# Designing a Minibinder for Cas2

The target is Cas2, a CRISPR-associated endoribonuclease from the Terrabacteria group. The site is a largely nonpolar stretch of β-sheet, with an adjoining helix and loops.

Target sequence: MARRRHLIAYDICEPRRLRQVCKVMEAYGTRLQYSVFLCDLSELELVQWRSDIHVVMDYREDSVVMIDLGTTGSAAAVTQLGKPRTLPTSGTTVL

Starting binder, 72 residues: PPKPFSEMSEEEKERAAAEHLKALNEDPEEALKNPEIIPALVWMLFQGKPYLGRLQRILSRAGNFEVMAPPQ

The two are predicted to dock like this:
């Protein structure tokens, strides 16, 4: 199955959940910025990721969005956005 | 060479974002191939209003935008 490139951004309100979400995201992709990851995922990996994120996020307080950028075989190139930013301890600001 | 999005002023970022939104609205598959789209998308997501609603509208029509929701 072909992998599709996904831009995943999140806003997690609680610091323990933020750490857990970050750990999940590090298993699936590369951090571009504070609370933003680029993940190349097959359909199977996407199912696994959805299961993992479901366990750690709180749908009432947290937001996780995903943008499908297309197949990696279509020659889409991604330039790193810059240096990672330090995460706030409260999780109230993204970027 | 053109200035990278990350090096633009806020006014330049607003102008570039408007150009990217127009391109996404016209042909999202082609627009998403532009490597400069990624930093613009990130910037727009973190601006919130007025960009988030428009991004969601444009990209959801093409099936490219998803907000995680509880499984049924």
């Amino acid at each position: 199955m072909a992998r599709r490139r996904h831009l995943i951004a999140y806003d997690i309100c609680e610091p323990r959940r933020l750490r857990q979400v970050c750990k999940v995201m590090e298993a699936y992709g590369t951090r571009l910025q504070y609370s933003v990851f680029l993940c190349d995922l097959s359909e199977l990996e996407l199912v696994q990721w959805r299961s993992d994120i479901h366990v750690v996020m709180d749908y009432r307080e947290d937001s996780v969005v995903m943008i499908d950028l297309g197949t990696t075989g279509s020659a889409a190139a991604v330039t790193q956005l810059g240096k990672p930013r330090t995460l706030p301890t409260s999780g109230t600001t993204v970027l | 060479p053109p200035k990278p999005f990350s090096e633009m002023s806020e006014e330049e970022k607003e102008r570039a974002a408007a150009e990217h939104l127009k391109a996404l609205n016209e042909d999202p598959e082609e627009a998403l191939k532009n490597p400069e789209i990624i930093p613009a998308l990130v910037w727009m997501l973190f601006q919130g209003k007025p960009y988030l609603g428009r991004l969601q509208r444009i990209l959801s029509r093409a099936g490219n935008f998803e907000v995680m929701a509880p499984p049924q």

The binder lays helices against the sheet and pairs a short strand with its edge. All structures and binding effects are computed estimates, untested by experiment. Each round alters the baseline, the best design so far, and only improvements carry forward. Changed residues belong to the binder, and those they touch belong to the target.

Round 1. Phe65 to Leu and Met68 to Arg alter the binder's strand, where Phe65 touches target Val65 and Ile67, and Met68 touches Trp49 and Val64. Per the model, the pair probably impairs recognition. The binder shifts; Leu65 keeps both partners, while Arg68 leaves Trp49 for Tyr59. A charge may suit this nonpolar patch poorly, though the smaller leucine could also contribute.

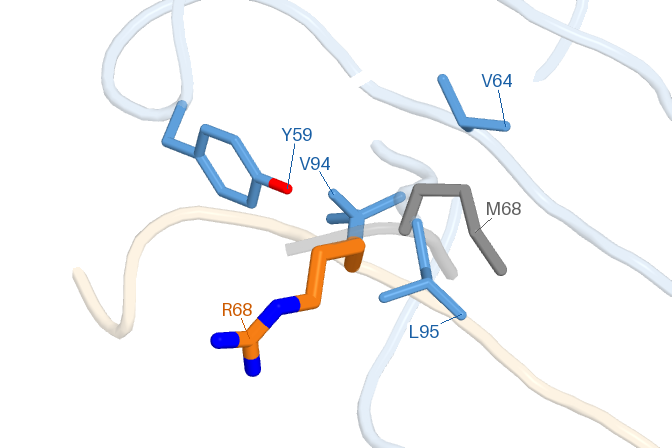
Met68 to Arg near target Tyr59 and Val64, with the old binder overlaid on the new pose (old side chain gray, new orange, target blue). Each close-up shows one of several predicted models, with close polar atoms joined by dashes; the text counts only contacts that most of the models share.

Round 2. Asn34 to Leu and Ala69 to Gly both fall in loops. Asn34 has no lasting target contact, and Ala69 grazes Tyr59. The pair greatly boosts predicted binding and enters the baseline. Leu34 finds no steady partner and Gly69 only brushes the target, but binder Met68 gains Ile53 and Met57, and binder Phe46 gains Gln33. Glycine's flexibility may help its neighbor settle, although neither change is tested alone.

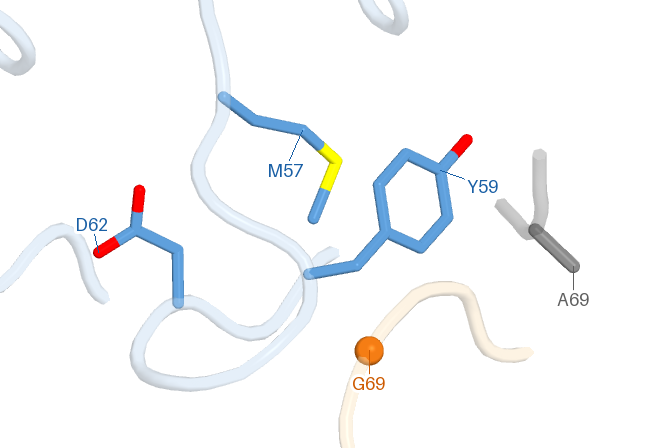
Ala69 to Gly near target Met57, Tyr59 and Asp62, with the old binder overlaid on the new pose.

Round 3. Leu41 to Ala changes a third-helix residue resting on target Leu7 and Ile67. Computed binding moves sharply downward. Alanine scarcely reaches Leu7, suggesting that leucine's bulk fills a hydrophobic space against the sheet.

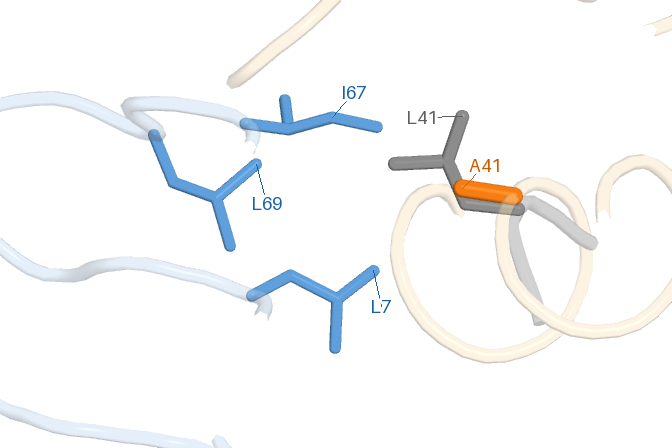
Leu41 to Ala near target Leu7, Ile67 and Leu69.

Round 4. Val42 to Asp alters the next residue, which meets target Leu7, Gln33 and Val36. The expectation is much weaker binding. Asp42 hydrogen-bonds to Gln33 but gives up the packing, which probably leaves the cost of stripping water from its charge unpaid.

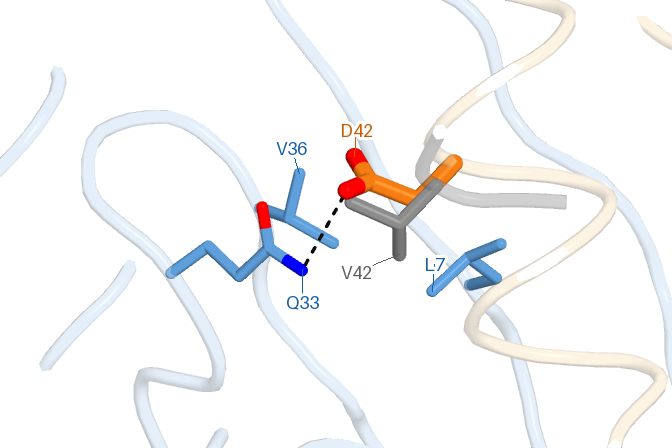
Val42 to Asp near target Leu7, Gln33 and Val36.

Round 5. Leu45 to Tyr, in the third helix, accompanies Phe65 to Asp. Both original residues touch target Ile67, and Phe65 also touches target Val65. Carrying these changes, the binder is severely impaired in predicted binding. It cannot be placed reliably, so its contacts are unknown. Crowding by tyrosine and burial of aspartate are both plausible causes.

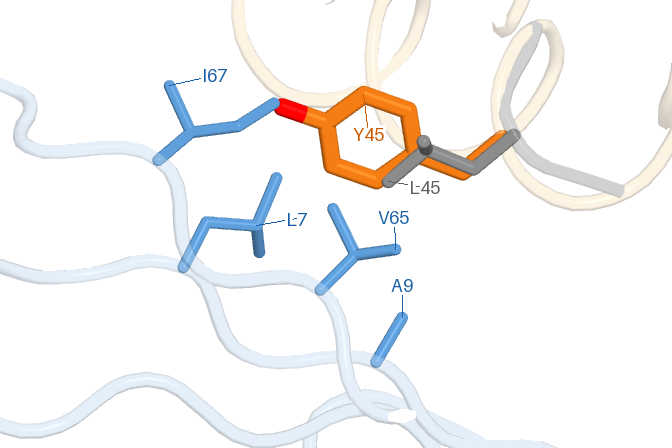
Leu45 to Tyr, overlaid on the baseline pose, near target Leu7, Ala9, Val65 and Ile67.

Round 6. Leu59 to Lys changes a fourth-helix contact with target Ile67, and Pro70 to Asp a loop contact with Arg60. With both, the binder is predicted to bind less strongly. Asp70 forms backbone hydrogen bonds with Tyr59 and Asp62, but Lys59 holds no steady contact. Losing nonpolar cover over Ile67 may outweigh the new bonds.

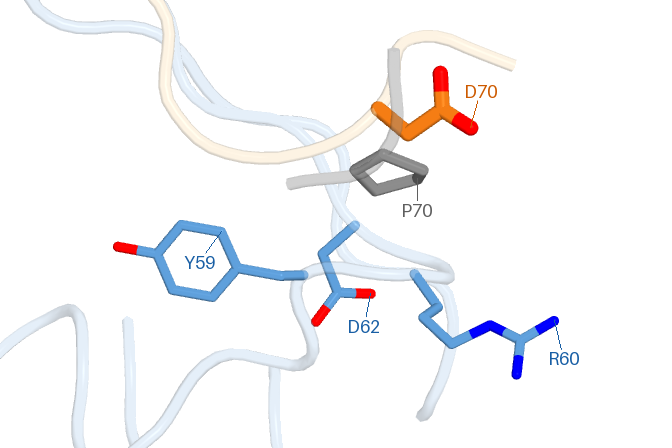
Pro70 to Asp near target Tyr59, Arg60 and Asp62.

Round 7. Phe46 to Ala accompanies Met68 to Ile. Phe46, in the third helix, touches target Gln33 and Val36; Met68 sits among Trp49, Ile53, Met57 and Tyr59. Per the model, recognition probably stays about the same. Ala46 merely grazes Gln33, while Ile68 retains those partners except Ile53. The ring at 46 appears dispensable here.

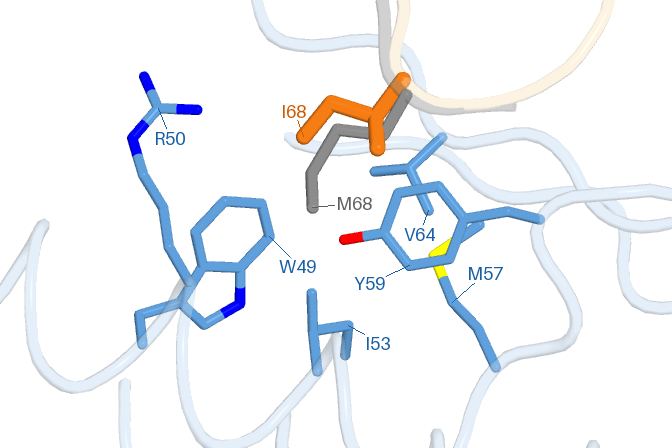
Met68 to Ile near target Trp49, Ile53, Met57 and Tyr59.

Round 8. Met68 to Glu changes the occupant of that same pocket, and Gln72 to Gly the terminal residue, which brushes target Ser63. Together they greatly reduce predicted binding. Glu68 makes a salt bridge with Arg50 and a hydrogen bond with Tyr59, yet loses Trp49 and Ile53. Polar bonds seem a poor substitute for that packing, although Gly72 may share responsibility.

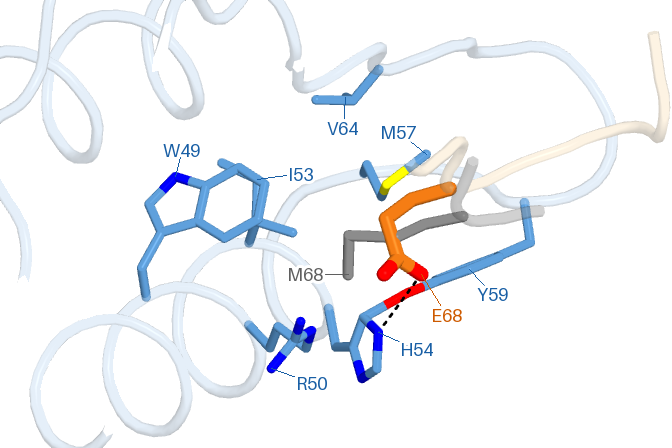
Met68 to Glu near target Trp49, Arg50, Ile53 and Tyr59.

Round 9. Phe46 to Trp and Met68 to Leu revisit the contact with target Gln33 and Val36 and the Trp49 pocket. Computed binding shows no clear movement. Trp46 has no stable partner, while Leu68 lies against Trp49, Met57, Tyr59 and Val64. The pocket apparently accepts several hydrophobic shapes.

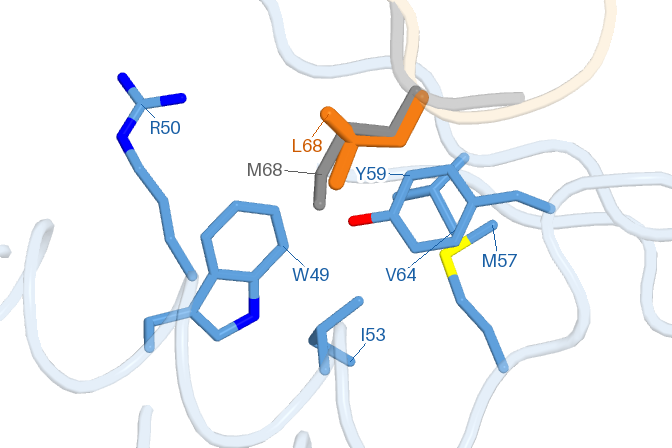
Met68 to Leu near target Trp49, Met57, Tyr59 and Val64.

Round 10. Phe46 to Glu alone replaces the ring beside target Gln33 and Val36. The expectation is stronger binding, and the change joins the baseline. Glu46 still rests on Gln33, and binder Leu45 gains target Ala9. A polar residue may suit this position, but no new salt bridge or hydrogen bond explains the gain.

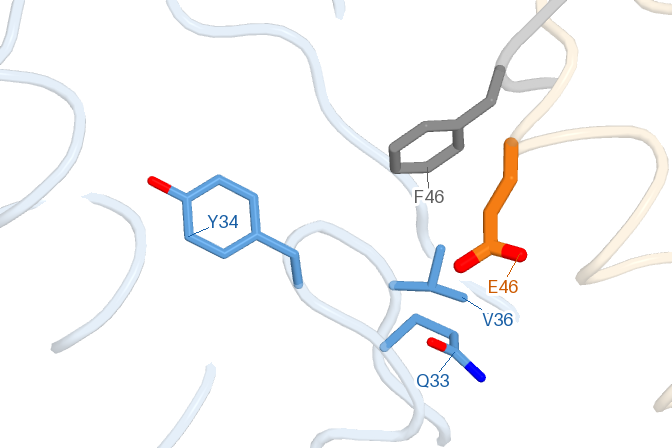
Phe46 to Glu near target Gln33, Tyr34 and Val36.

Round 11. Ser6 to Asn, in a loop, and Pro39 to Ser, in the third helix, replace residues without persistent contacts. Carrying both, the binder is essentially unchanged in modeled binding. Asn6 hydrogen-bonds to the backbone of target Gln80, and Ser39 skims Thr79 and Leu81. The new bond may simply replace one with water.

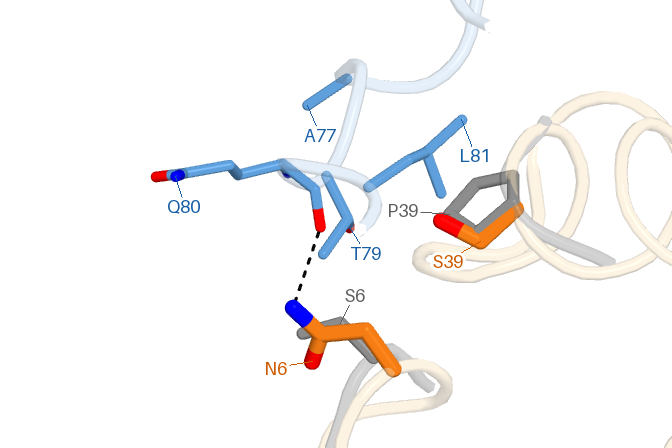
Ser6 to Asn and Pro39 to Ser near target Thr79, Gln80 and Leu81.

Round 12. Ile38 to Tyr and Glu46 to His alter third-helix contacts with target Leu69 and Gln33, respectively. So changed, the binder is predicted to bind far less strongly. Tyr38 keeps Leu69 and adds Leu81, while His46 only grazes Gln33 and Tyr34. Tyrosine's bulk or glutamate's removal may matter, but the contacts do not explain so large a drop.

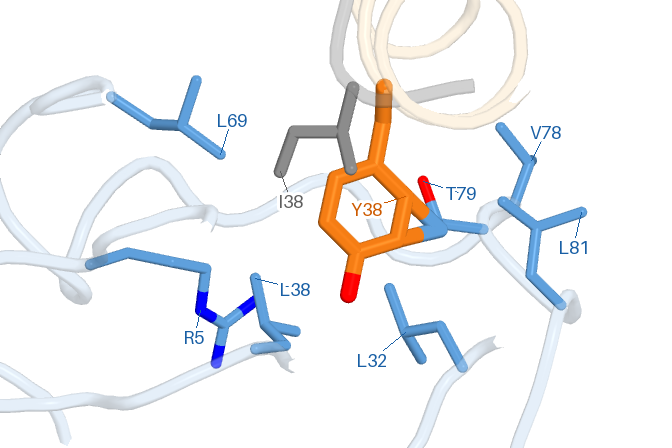
Ile38 to Tyr near target Leu69, Val78 and Leu81.

Round 13. Leu41 to Phe and Leu59 to Glu replace leucines touching target Leu7 and Ile67, respectively. Per the model, recognition probably suffers greatly. The binder shifts, Phe41 meets Ile67 instead of Leu7, Glu59 disengages, and binder Val42 and Leu45 lose some partners. The ring may fit poorly, and a charge at 59 again appears unable to cover Ile67.

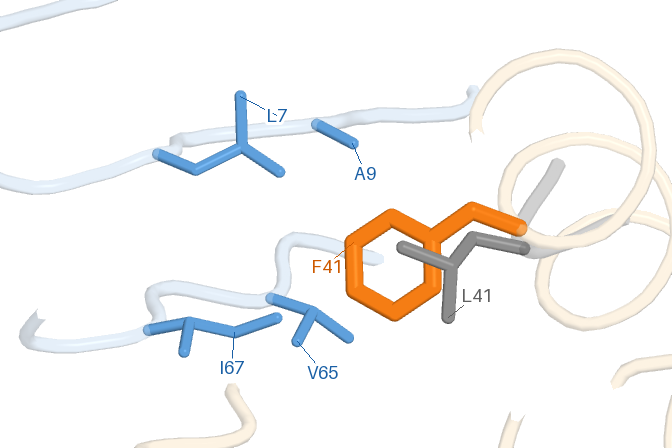
Leu41 to Phe near target Leu7 and Ile67, with the old binder overlaid on the new pose.

Round 14. Asn64 to Ser and Gly69 to Ile flank the binder's strand. Asn64 hydrogen-bonds to target Asp68, and Gly69 brushes Met57, Tyr59 and Asp62. The pair sharply reduces predicted binding. The binder moves, Ser64 keeps only the bond between backbones, and Ile69 meets Ser63. Serine may be too short, or branched isoleucine may restrict a bend that glycine allows.

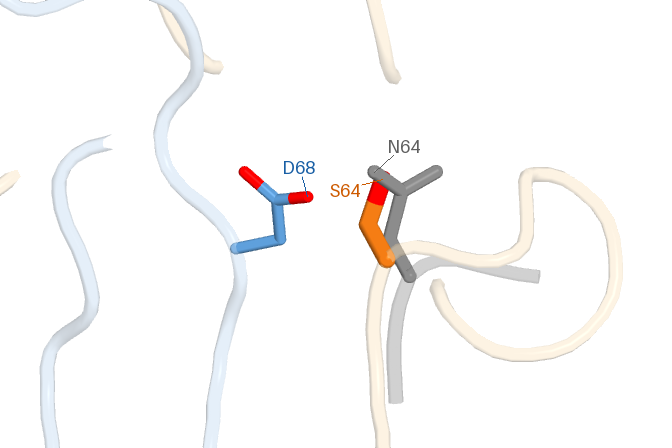
Asn64 to Ser beside target Asp68.

Round 15. Asn64 to Arg and Met68 to Phe change the partner of target Asp68 and the occupant of the Trp49 pocket. Computed binding moves upward, and both enter the baseline. Arg64 keeps the hydrogen bonds and adds a salt bridge with Asp68, despite the nearby positive charge of target Arg4. Phe68 trades Ile53 for Arg50 and retains the other contacts. Charge pairing, aromatic packing or both could be responsible.

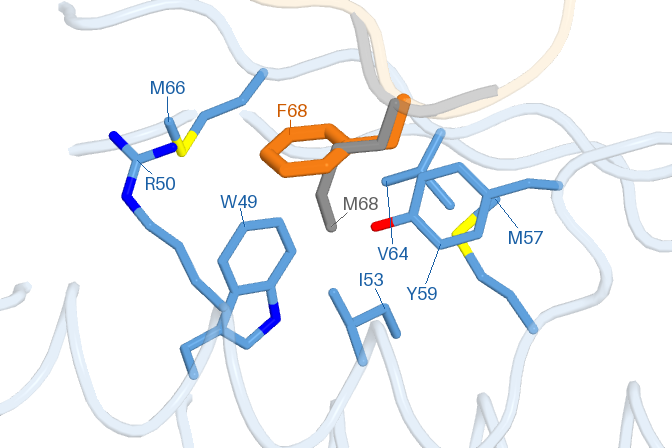
Met68 to Phe near target Trp49, Arg50, Met57 and Tyr59.

Round 16. Leu32 to Tyr changes a second-helix residue grazing target Asp68 and Leu69. Glu66 to Ile changes a strand residue that pairs with Met66 and forms a salt bridge with Arg50. The expectation is much weaker binding. Tyr32 bonds to Asp68's backbone and rests on Leu69, and Ile66 keeps Met66. However, the Arg50 bridge disappears, as does that of binder Arg64, and these losses probably outweigh the gains.

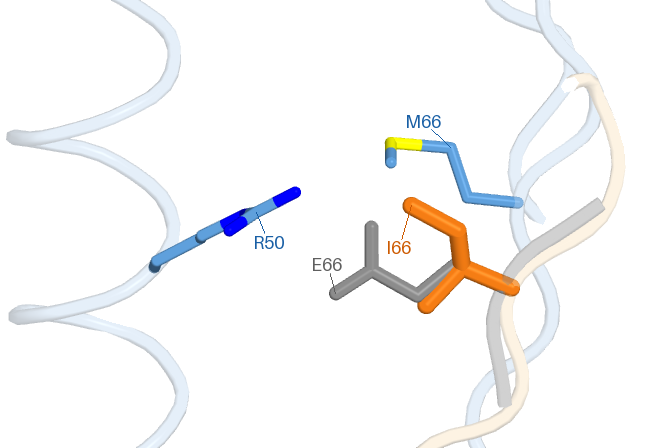
Glu66 to Ile near target Arg50 and Met66.

Round 17. Pro39 to Asp replaces a residue now touching target Leu81, and Val67 to Phe a strand residue touching Val65. With both, the binder is predicted to bind about as strongly. Asp39 loses its contact, Phe67 adds Ser63, and binder Leu52 leaves target Val65. The gains and losses may cancel.

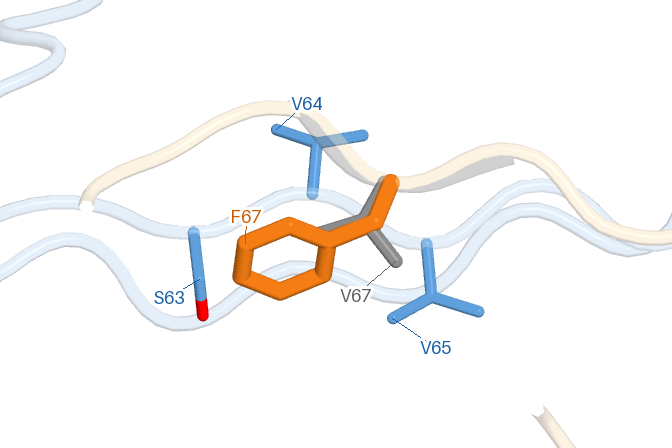
Val67 to Phe near target Ser63, Val64 and Val65.

The best design in the series comes from round 15, with predicted binding far better than the start's. It carries Asn34 to Leu, Phe46 to Glu, Asn64 to Arg, Met68 to Phe and Ala69 to Gly.

Final sequence: PPKPFSEMSEEEKERAAAEHLKALNEDPEEALKLPEIIPALVWMLEQGKPYLGRLQRILSRAGRFEVFGPPQ

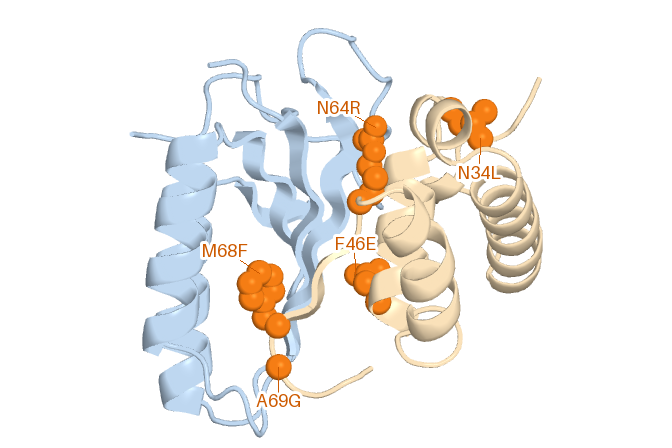
The final complex, with the target pale blue, the binder pale orange and side chains that differ from the start as orange spheres.

The predictions favor a nonpolar binder face over target Leu7, Val36, Val65, Ile67 and Leu69. Binder Leu41 and Val42 have the clearest support, while the case for Ile38, Leu45, Leu59 and Phe65 rests on paired changes. Charges on this face are best avoided, and larger rings offer no evident benefit. Nearby, binder position 46 prefers glutamate to phenylalanine.

Along the sheet's edge, the predictions favor a strand whose backbone pairs with target Val64, Met66 and Asp68. Binder position 68 calls for an uncharged, hydrophobic side chain beside target Trp49, with phenylalanine in the best design and a flexible glycine following at 69. Charged side chains fit where they meet an opposite charge without displacing nonpolar packing, as binder Arg64 does with target Asp68 and binder Glu66 with target Arg50.